The starting design was a 117-residue nanobody set against a DUF2171 domain-containing protein from Alphaproteobacteria. All structures and binding changes described here were computed by a predictive model, and none was measured.

Target sequence: MSEIREHMKIVGKDGAHVGTVDRVEGNRIKLTRKDSPEGHKDHHHYIDTKYVGAVEGDVVKLSVNADAVPKSEAA

Starting nanobody: EVQLVESGGGLVQPGRSLTLSCAASGSISTDYTQGWYRQAPGKQRELVAAIYEDTIIYADSVKGRFTISRDNAKNSIYLQMNSLRPEDTALYYCARVRGYYFPKSYWGQGTQVTVSS

Residues are numbered sequentially along each chain, without an antibody scheme. The nanobody used both its framework and its three binding loops (CDRs) to cradle the target's Asp14–His17 loop. From CDR3, Tyr100 reached a patch around target Val18 and Tyr101 lay along target Asp35–Pro37, while framework Lys63 formed a salt bridge with target Glu56. Each candidate was made from the best design so far, the incumbent, and compared with it.

## Candidate 1: Tyr52Asn

Tyr52, in CDR2, rested against target His17. The Tyr52Asn variant's predicted affinity was lower than the incumbent's. No reliable pose emerged, so the reason is a guess: a short amide may replace the ring poorly.

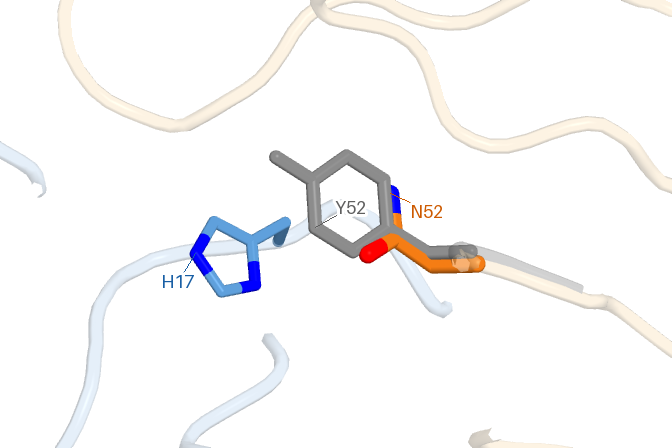
Tyr52Asn beside target His17, with the old side chain in gray, the new one in orange and target residues in blue. The close-ups each come from a single predicted structure, whose polar contacts are dashed; the description keeps to bonds found in a majority of the models.

## Candidate 2: Thr30Ser/Val97Ile/Phe102Asp

Thr30 in CDR1 had no lasting contact, while in CDR3 Val97 touched target Ala16 and Phe102 touched target Pro37. With Thr30Ser/Val97Ile/Phe102Asp, computed affinity rose, and all three mutations were carried forward.

Ile97 still met Ala16, and neither Ser30 nor Asp102 had a steady partner. Elsewhere, binder Ile57 reached target Val59, and binder Gly99 gained a backbone hydrogen bond with target Asp67. CDR3 may have settled better, but no single mutation can take the credit.

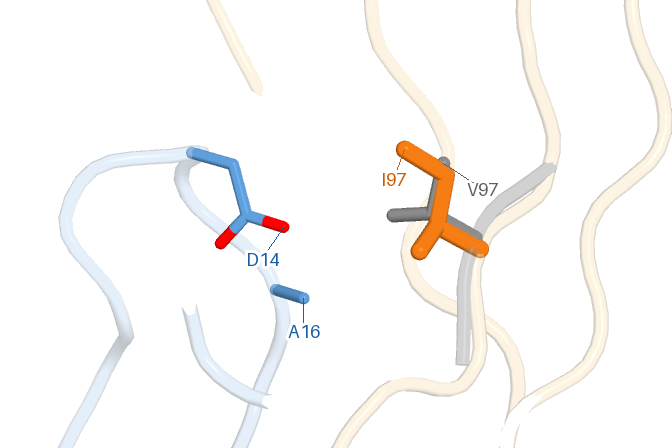
Val97Ile with target Asp14 and Ala16.

## Candidate 3: Tyr100His

Tyr100 lay against target Val18, Val69 and Lys71, its backbone hydrogen-bonded to that lysine. The Tyr100His change decreased modelled affinity. Histidine kept those contacts and added a hydrogen bond to the backbone of target Ala66, but binder Leu47 and Ile57 left target Gly15. A smaller, more polar ring probably suited the greasy patch less well.

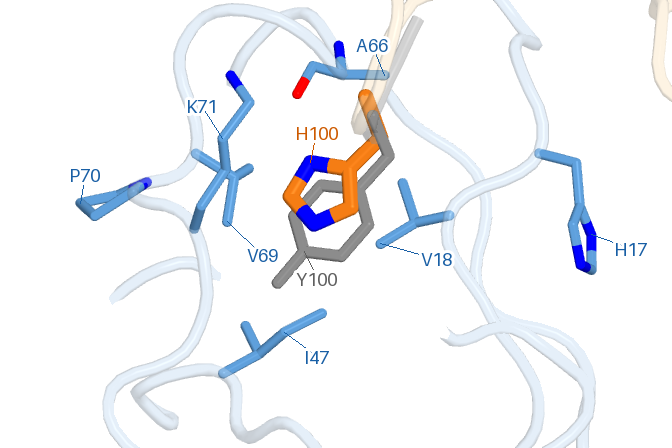
Tyr100His among target residues including Val18, Ala66, Val69 and Lys71.

## Candidate 4: Ala50Tyr

Ala50, in CDR2, only grazed target Gly15. With Ala50Tyr in place, binding was expected to be far poorer. The tyrosine met target Val11 and Gly15, but binder Thr33 and Leu47 lost their packing on the target's Asp14–Ala16 stretch. The bulky ring apparently wedged its neighbours away.

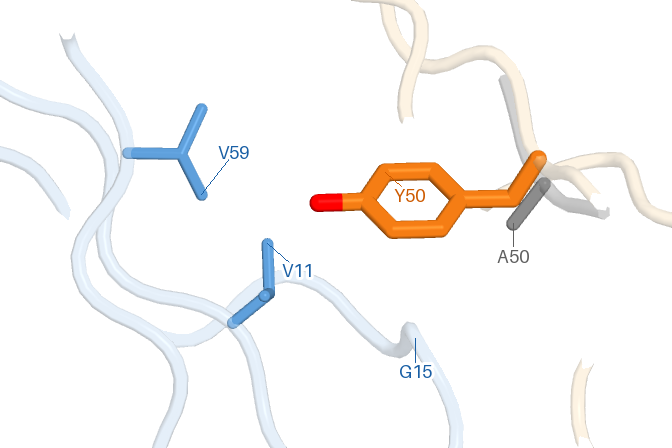
Ala50Tyr with target Val11, Gly15 and Val59.

## Candidate 5: Thr33Arg

Thr33, in CDR1, touched target Ala16 and hydrogen-bonded to the backbone of target His17. Against the incumbent, Thr33Arg was predicted to bind much more weakly. The complex could not be placed with confidence. Arginine was probably too long for a site where threonine bonded at close range.

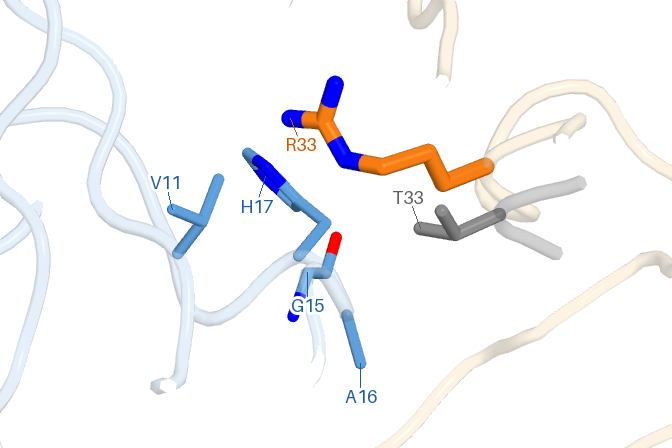
Thr33Arg with target Val11, Gly15, Ala16 and His17.

## Candidate 6: Tyr100Gly

Tyr100Gly removed the side chain that covered target Val18, Val69 and Lys71. The variant's computed affinity was far below the incumbent's. Glycine merely brushed target His17 and Lys71, and binder Gly99 lost its bond to target Asp67. Removing the ring likely both emptied the patch and loosened CDR3.

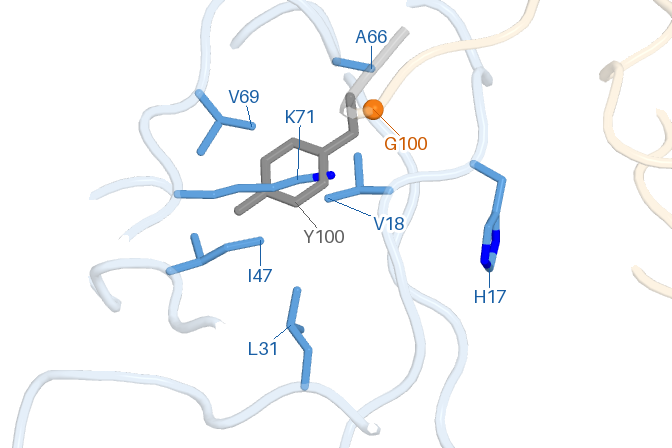
Tyr100Gly with nearby target residues, including His17, Val18, Val69 and Lys71.

## Candidate 7: Gly99Lys

Gly99 held target Asp67 backbone to backbone. With Gly99Lys on the binder, predicted affinity fell sharply. Lysine touched target Ala16 and Ala66 and made a salt bridge with Asp67, yet binder Tyr100 lost both target Val69 and its hydrogen bond to target Lys71. The new charge pair seemingly could not repay the disturbance next door.

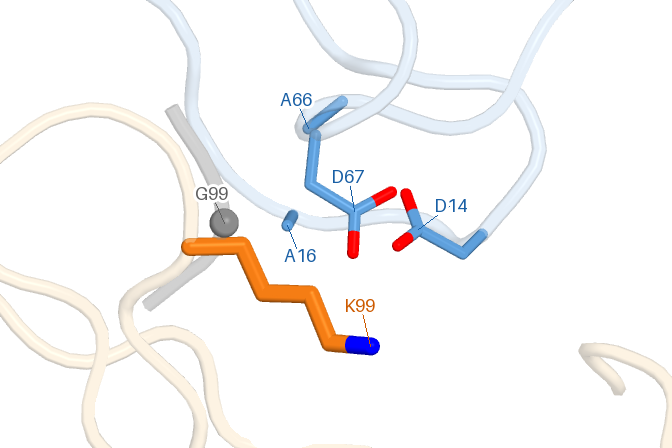
Gly99Lys with target Asp14, Ala16, Ala66 and Asp67.

## Candidate 8: Thr33Phe/Tyr52His/Glu53Gly

Thr33 and Tyr52 together held target Ala16 and His17, while Glu53 in CDR2 skimmed target Lys9. The Thr33Phe/Tyr52His/Glu53Gly change greatly decreased modelled affinity and left no trustworthy pose. Phenylalanine at 33, bulky and lacking a hydroxyl, was a plausible cause, though this candidate did not isolate it.

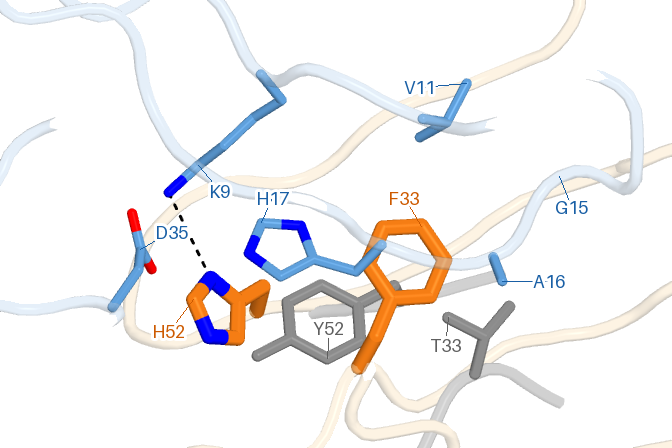
Thr33Phe and Tyr52His near target residues including Gly15, Ala16 and His17.

## Candidate 9: Tyr52Asp

Tyr52Asp put a short acid in place of the ring on target His17. With this mutation, binding was expected to be poorer. Aspartate hardly reached His17, and binder Tyr101 lost a hydrogen bond to target His45. As with asparagine, the side chain probably offered too little surface.

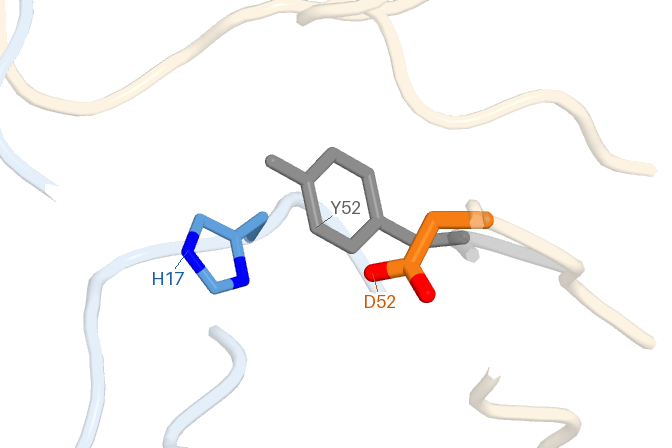
Tyr52Asp beside target His17.

## Candidate 10: Tyr52His

Tyr52His, now alone, exchanged the ring facing target His17 for a smaller one. Variant and incumbent were predicted to bind about equally, so the incumbent stayed. Histidine preserved the His17 contact, and binder Tyr101 picked up target His40. A flat ring seemed to matter more here than tyrosine's hydroxyl.

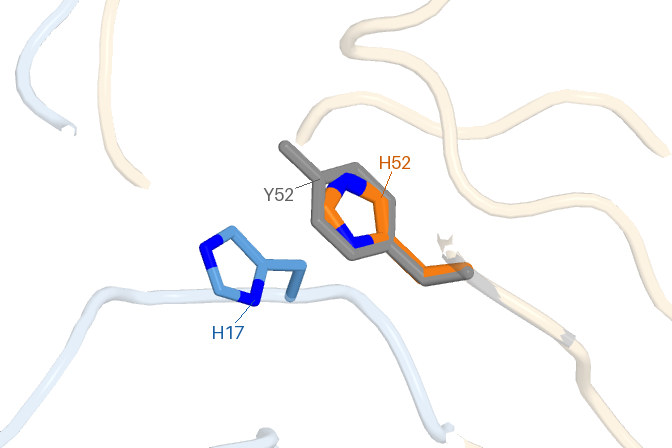
Tyr52His beside target His17.

## Candidate 11: Tyr100Phe

Tyr100Phe took the hydroxyl off the ring lying on target Val18, Val69 and Lys71. The variant's computed affinity was about the same as the incumbent's, and tyrosine was kept. Phenylalanine retained those contacts and the backbone hydrogen bond, and also reached target Leu31 and Ile47. The hydrophobic ring appeared to do most of the work.

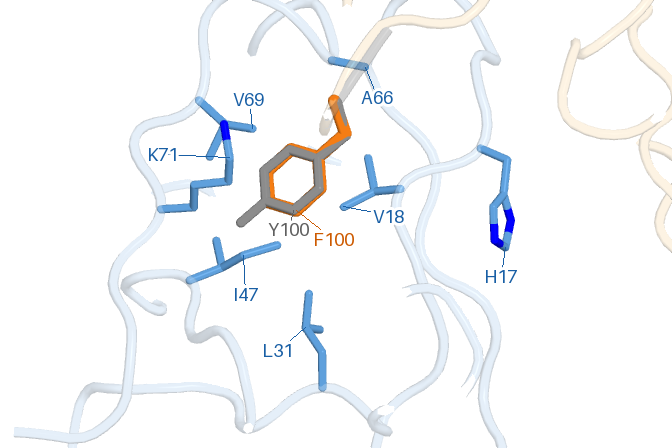
Tyr100Phe among target residues including Val18, Leu31, Ile47, Val69 and Lys71.

## Candidate 12: Thr33Ala/Tyr52Phe/Tyr100Arg

This candidate altered every CDR: Thr33 and Tyr52 at target Ala16 and His17, and Tyr100 on the target's Val18 patch. With Thr33Ala/Tyr52Phe/Tyr100Arg, predicted affinity decreased.

Ala33 lost the hydrogen bond to His17, while Phe52 still leaned on that residue. Arg100 kept Val18 and hydrogen-bonded to target Pro70 and Lys71, but no longer packed against target Val69 or Lys71. The losses at binder positions 33 and 100 could both have contributed.

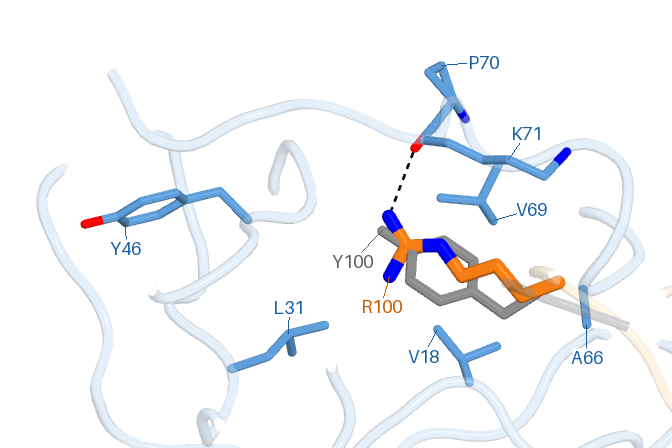
Tyr100Arg in the triple mutant, near target residues including Val18, Pro70 and Lys71.

## Candidate 13: Lys104Arg

Lys104, in CDR3, had no steady partner on the target. The Lys104Arg change lowered modelled affinity. Arginine found no partner either, but binder Gly99 and Tyr100 lost their backbone hydrogen bonds to the target. No direct contact explained the result, though the loop may have shifted.

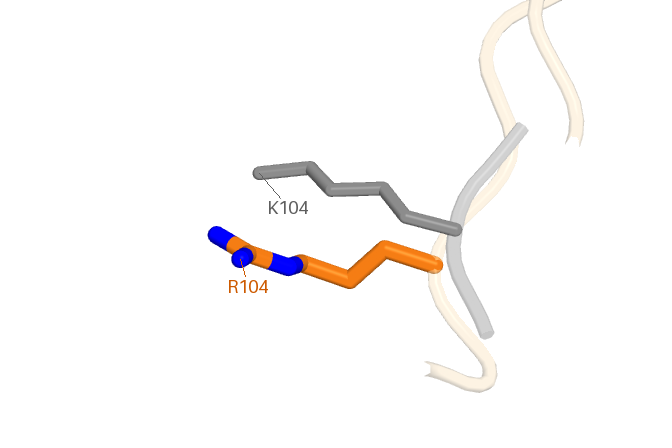
Lys104Arg, with no target residue near enough to be drawn.

## Candidate 14: Thr33Leu/Ile97Leu/Tyr101Ser

Thr33 and Ile97 both touched target Ala16. Tyr101 covered target Asp35–Pro37 and His45, hydrogen-bonding to His45 and the Asp35 backbone. With Thr33Leu/Ile97Leu/Tyr101Ser, binding was expected to be much poorer. There was no dependable pose to inspect, but losing threonine's hydroxyl and tyrosine's ring may have undone separate footholds at once.

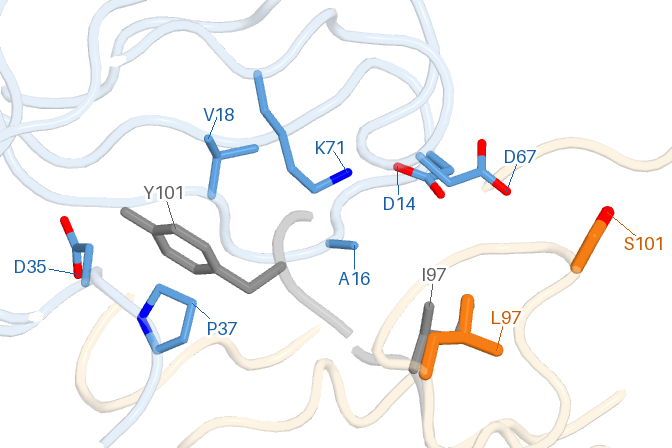
Tyr101Ser and Ile97Leu laid onto the incumbent's pose, near target residues including Ala16, Asp35 and Pro37.

## Candidate 15: Tyr100Arg

Tyr100Arg by itself replaced the ring on target Val18, Val69 and Lys71. Set against the incumbent, it was predicted to bind more weakly. Arginine kept Val18 and bonded to the backbone of target Pro70, but gave up Val69 and Lys71. A flexible, positive chain was probably a poor match for a hydrophobic patch bordered by lysine.

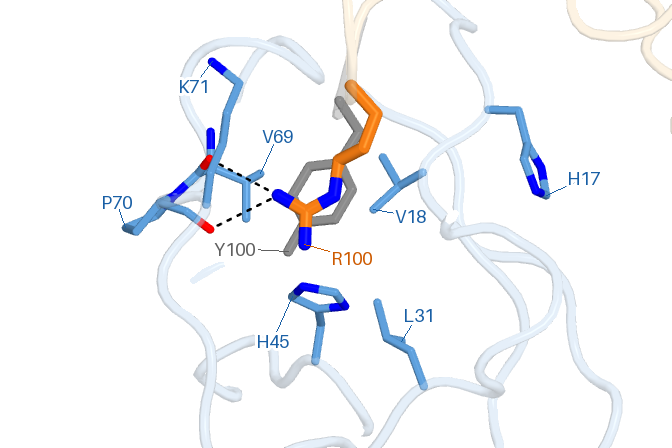
Tyr100Arg near target residues including Val18, Val69, Pro70 and Lys71.

## Candidate 16: Gly99His

Gly99His added a ring where glycine bonded to the backbone of target Asp67. The variant's computed affinity was lower than the incumbent's. Histidine touched target Ala66 and Asp67, but the backbone bond disappeared and binder Tyr100 slipped off target Val69. As with lysine, a side chain here seemed to unseat its neighbour.

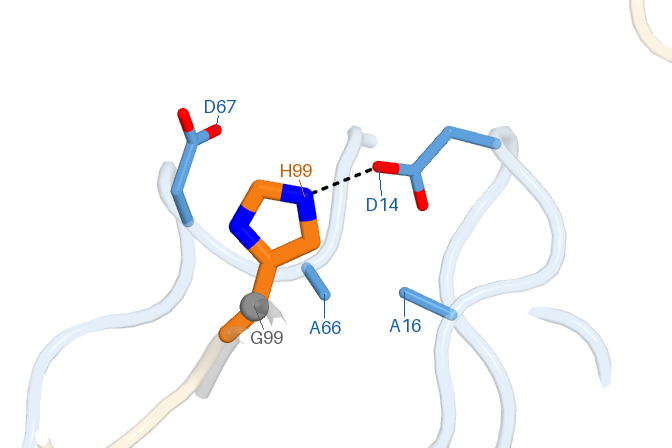
Gly99His with target Asp14, Ala16, Ala66 and Asp67.

## Candidate 17: Asp102Arg

Asp102Arg reversed the charge of a CDR3 residue that had no lasting target contact. Predicted affinity increased, and this variant became the incumbent. Arginine only brushed target Glu38, so contacts alone explained little. Replacing a negative charge with a positive one near that glutamate may have turned repulsion into attraction.

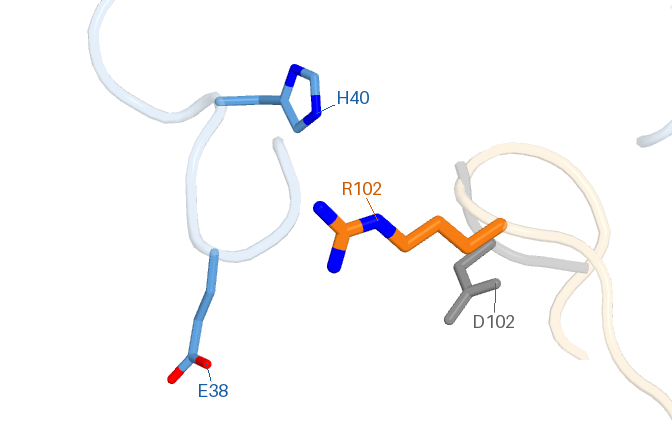
Asp102Arg with target Glu38 and His40.

## Candidate 18: Tyr100Asn

In the new incumbent, Tyr100 still covered target Val18, Val69 and Lys71. The Tyr100Asn change reduced modelled affinity. Asparagine touched Val18 and hydrogen-bonded to its backbone, but lost Val69 and Lys71. Again, a new polar bond apparently could not replace a broad hydrophobic face.

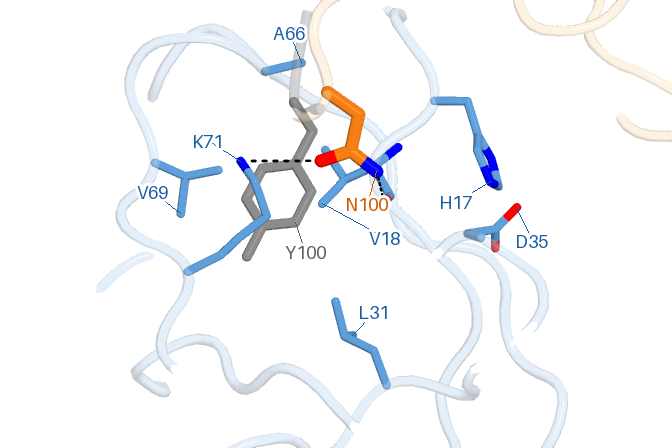
Tyr100Asn near target residues including Val18, Val69 and Lys71.

## Candidate 19: Tyr52Pro/Arg102Lys/Pro103Tyr

Tyr52 rested on target His17, Arg102 grazed target Glu38, and Pro103 in CDR3 sat against target Asp67. With Tyr52Pro/Arg102Lys/Pro103Tyr, binding was expected to be far poorer, and no convincing pose was found. Adding a proline to one loop and removing one from another could have reshaped both, but the individual effects were not separated.

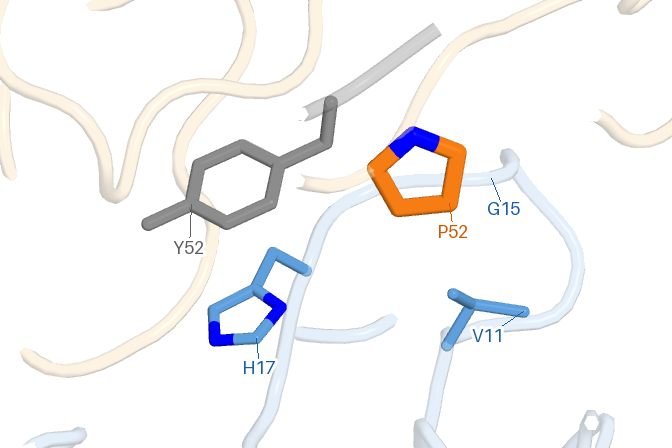
Tyr52Pro with target Val11, Gly15 and His17.

## The best design

Candidate 17 ranked highest, differing from the start by Thr30Ser/Val97Ile/Phe102Arg. Its predicted binding was far better than the starting design's, and its interface was modelled with moderate confidence.

Final nanobody: EVQLVESGGGLVQPGRSLTLSCAASGSISSDYTQGWYRQAPGKQRELVAAIYEDTIIYADSVKGRFTISRDNAKNSIYLQMNSLRPEDTALYYCARIRGYYRPKSYWGQGTQVTVSS

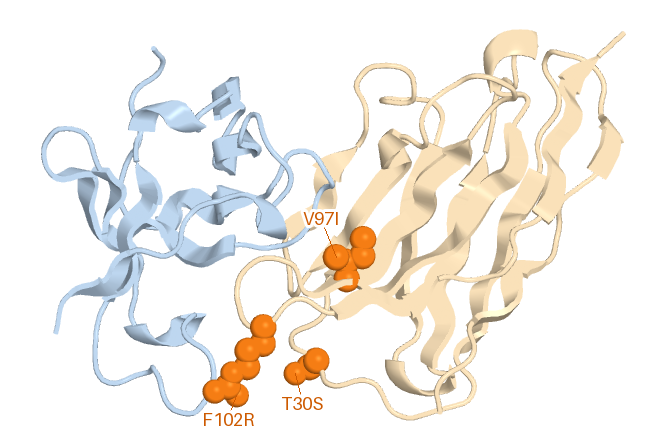
The whole final complex, with the target in pale blue, the binder in pale orange and side chains that differ from the start as orange spheres.

## What this target wants

The predictions favor a close fit around the target's Asp14–His17 loop. On the binder, that means a compact hydrogen-bonding threonine at 33, a small residue at 50 and a ring such as tyrosine or histidine at 52. Binder Tyr37, Leu47, Ile57 and Ile97 complete this cradle, although none was varied alone.

In CDR3, they favor glycine at 99 for the backbone bond to target Asp67, tyrosine or phenylalanine at 100 for the hydrophobic patch, and arginine over aspartate at 102, near target Glu38. Binder Tyr101 and Pro103 look worth keeping for their contacts, though they were changed only alongside other residues, and lysine is preferred to arginine at 104.

They disfavor bulk at binder positions 33, 50 and 99, short polar side chains at 52, and glycine or strongly polar replacements at 100. In these models, an extra hydrogen bond or salt bridge did not make up for disturbing the packing already in place.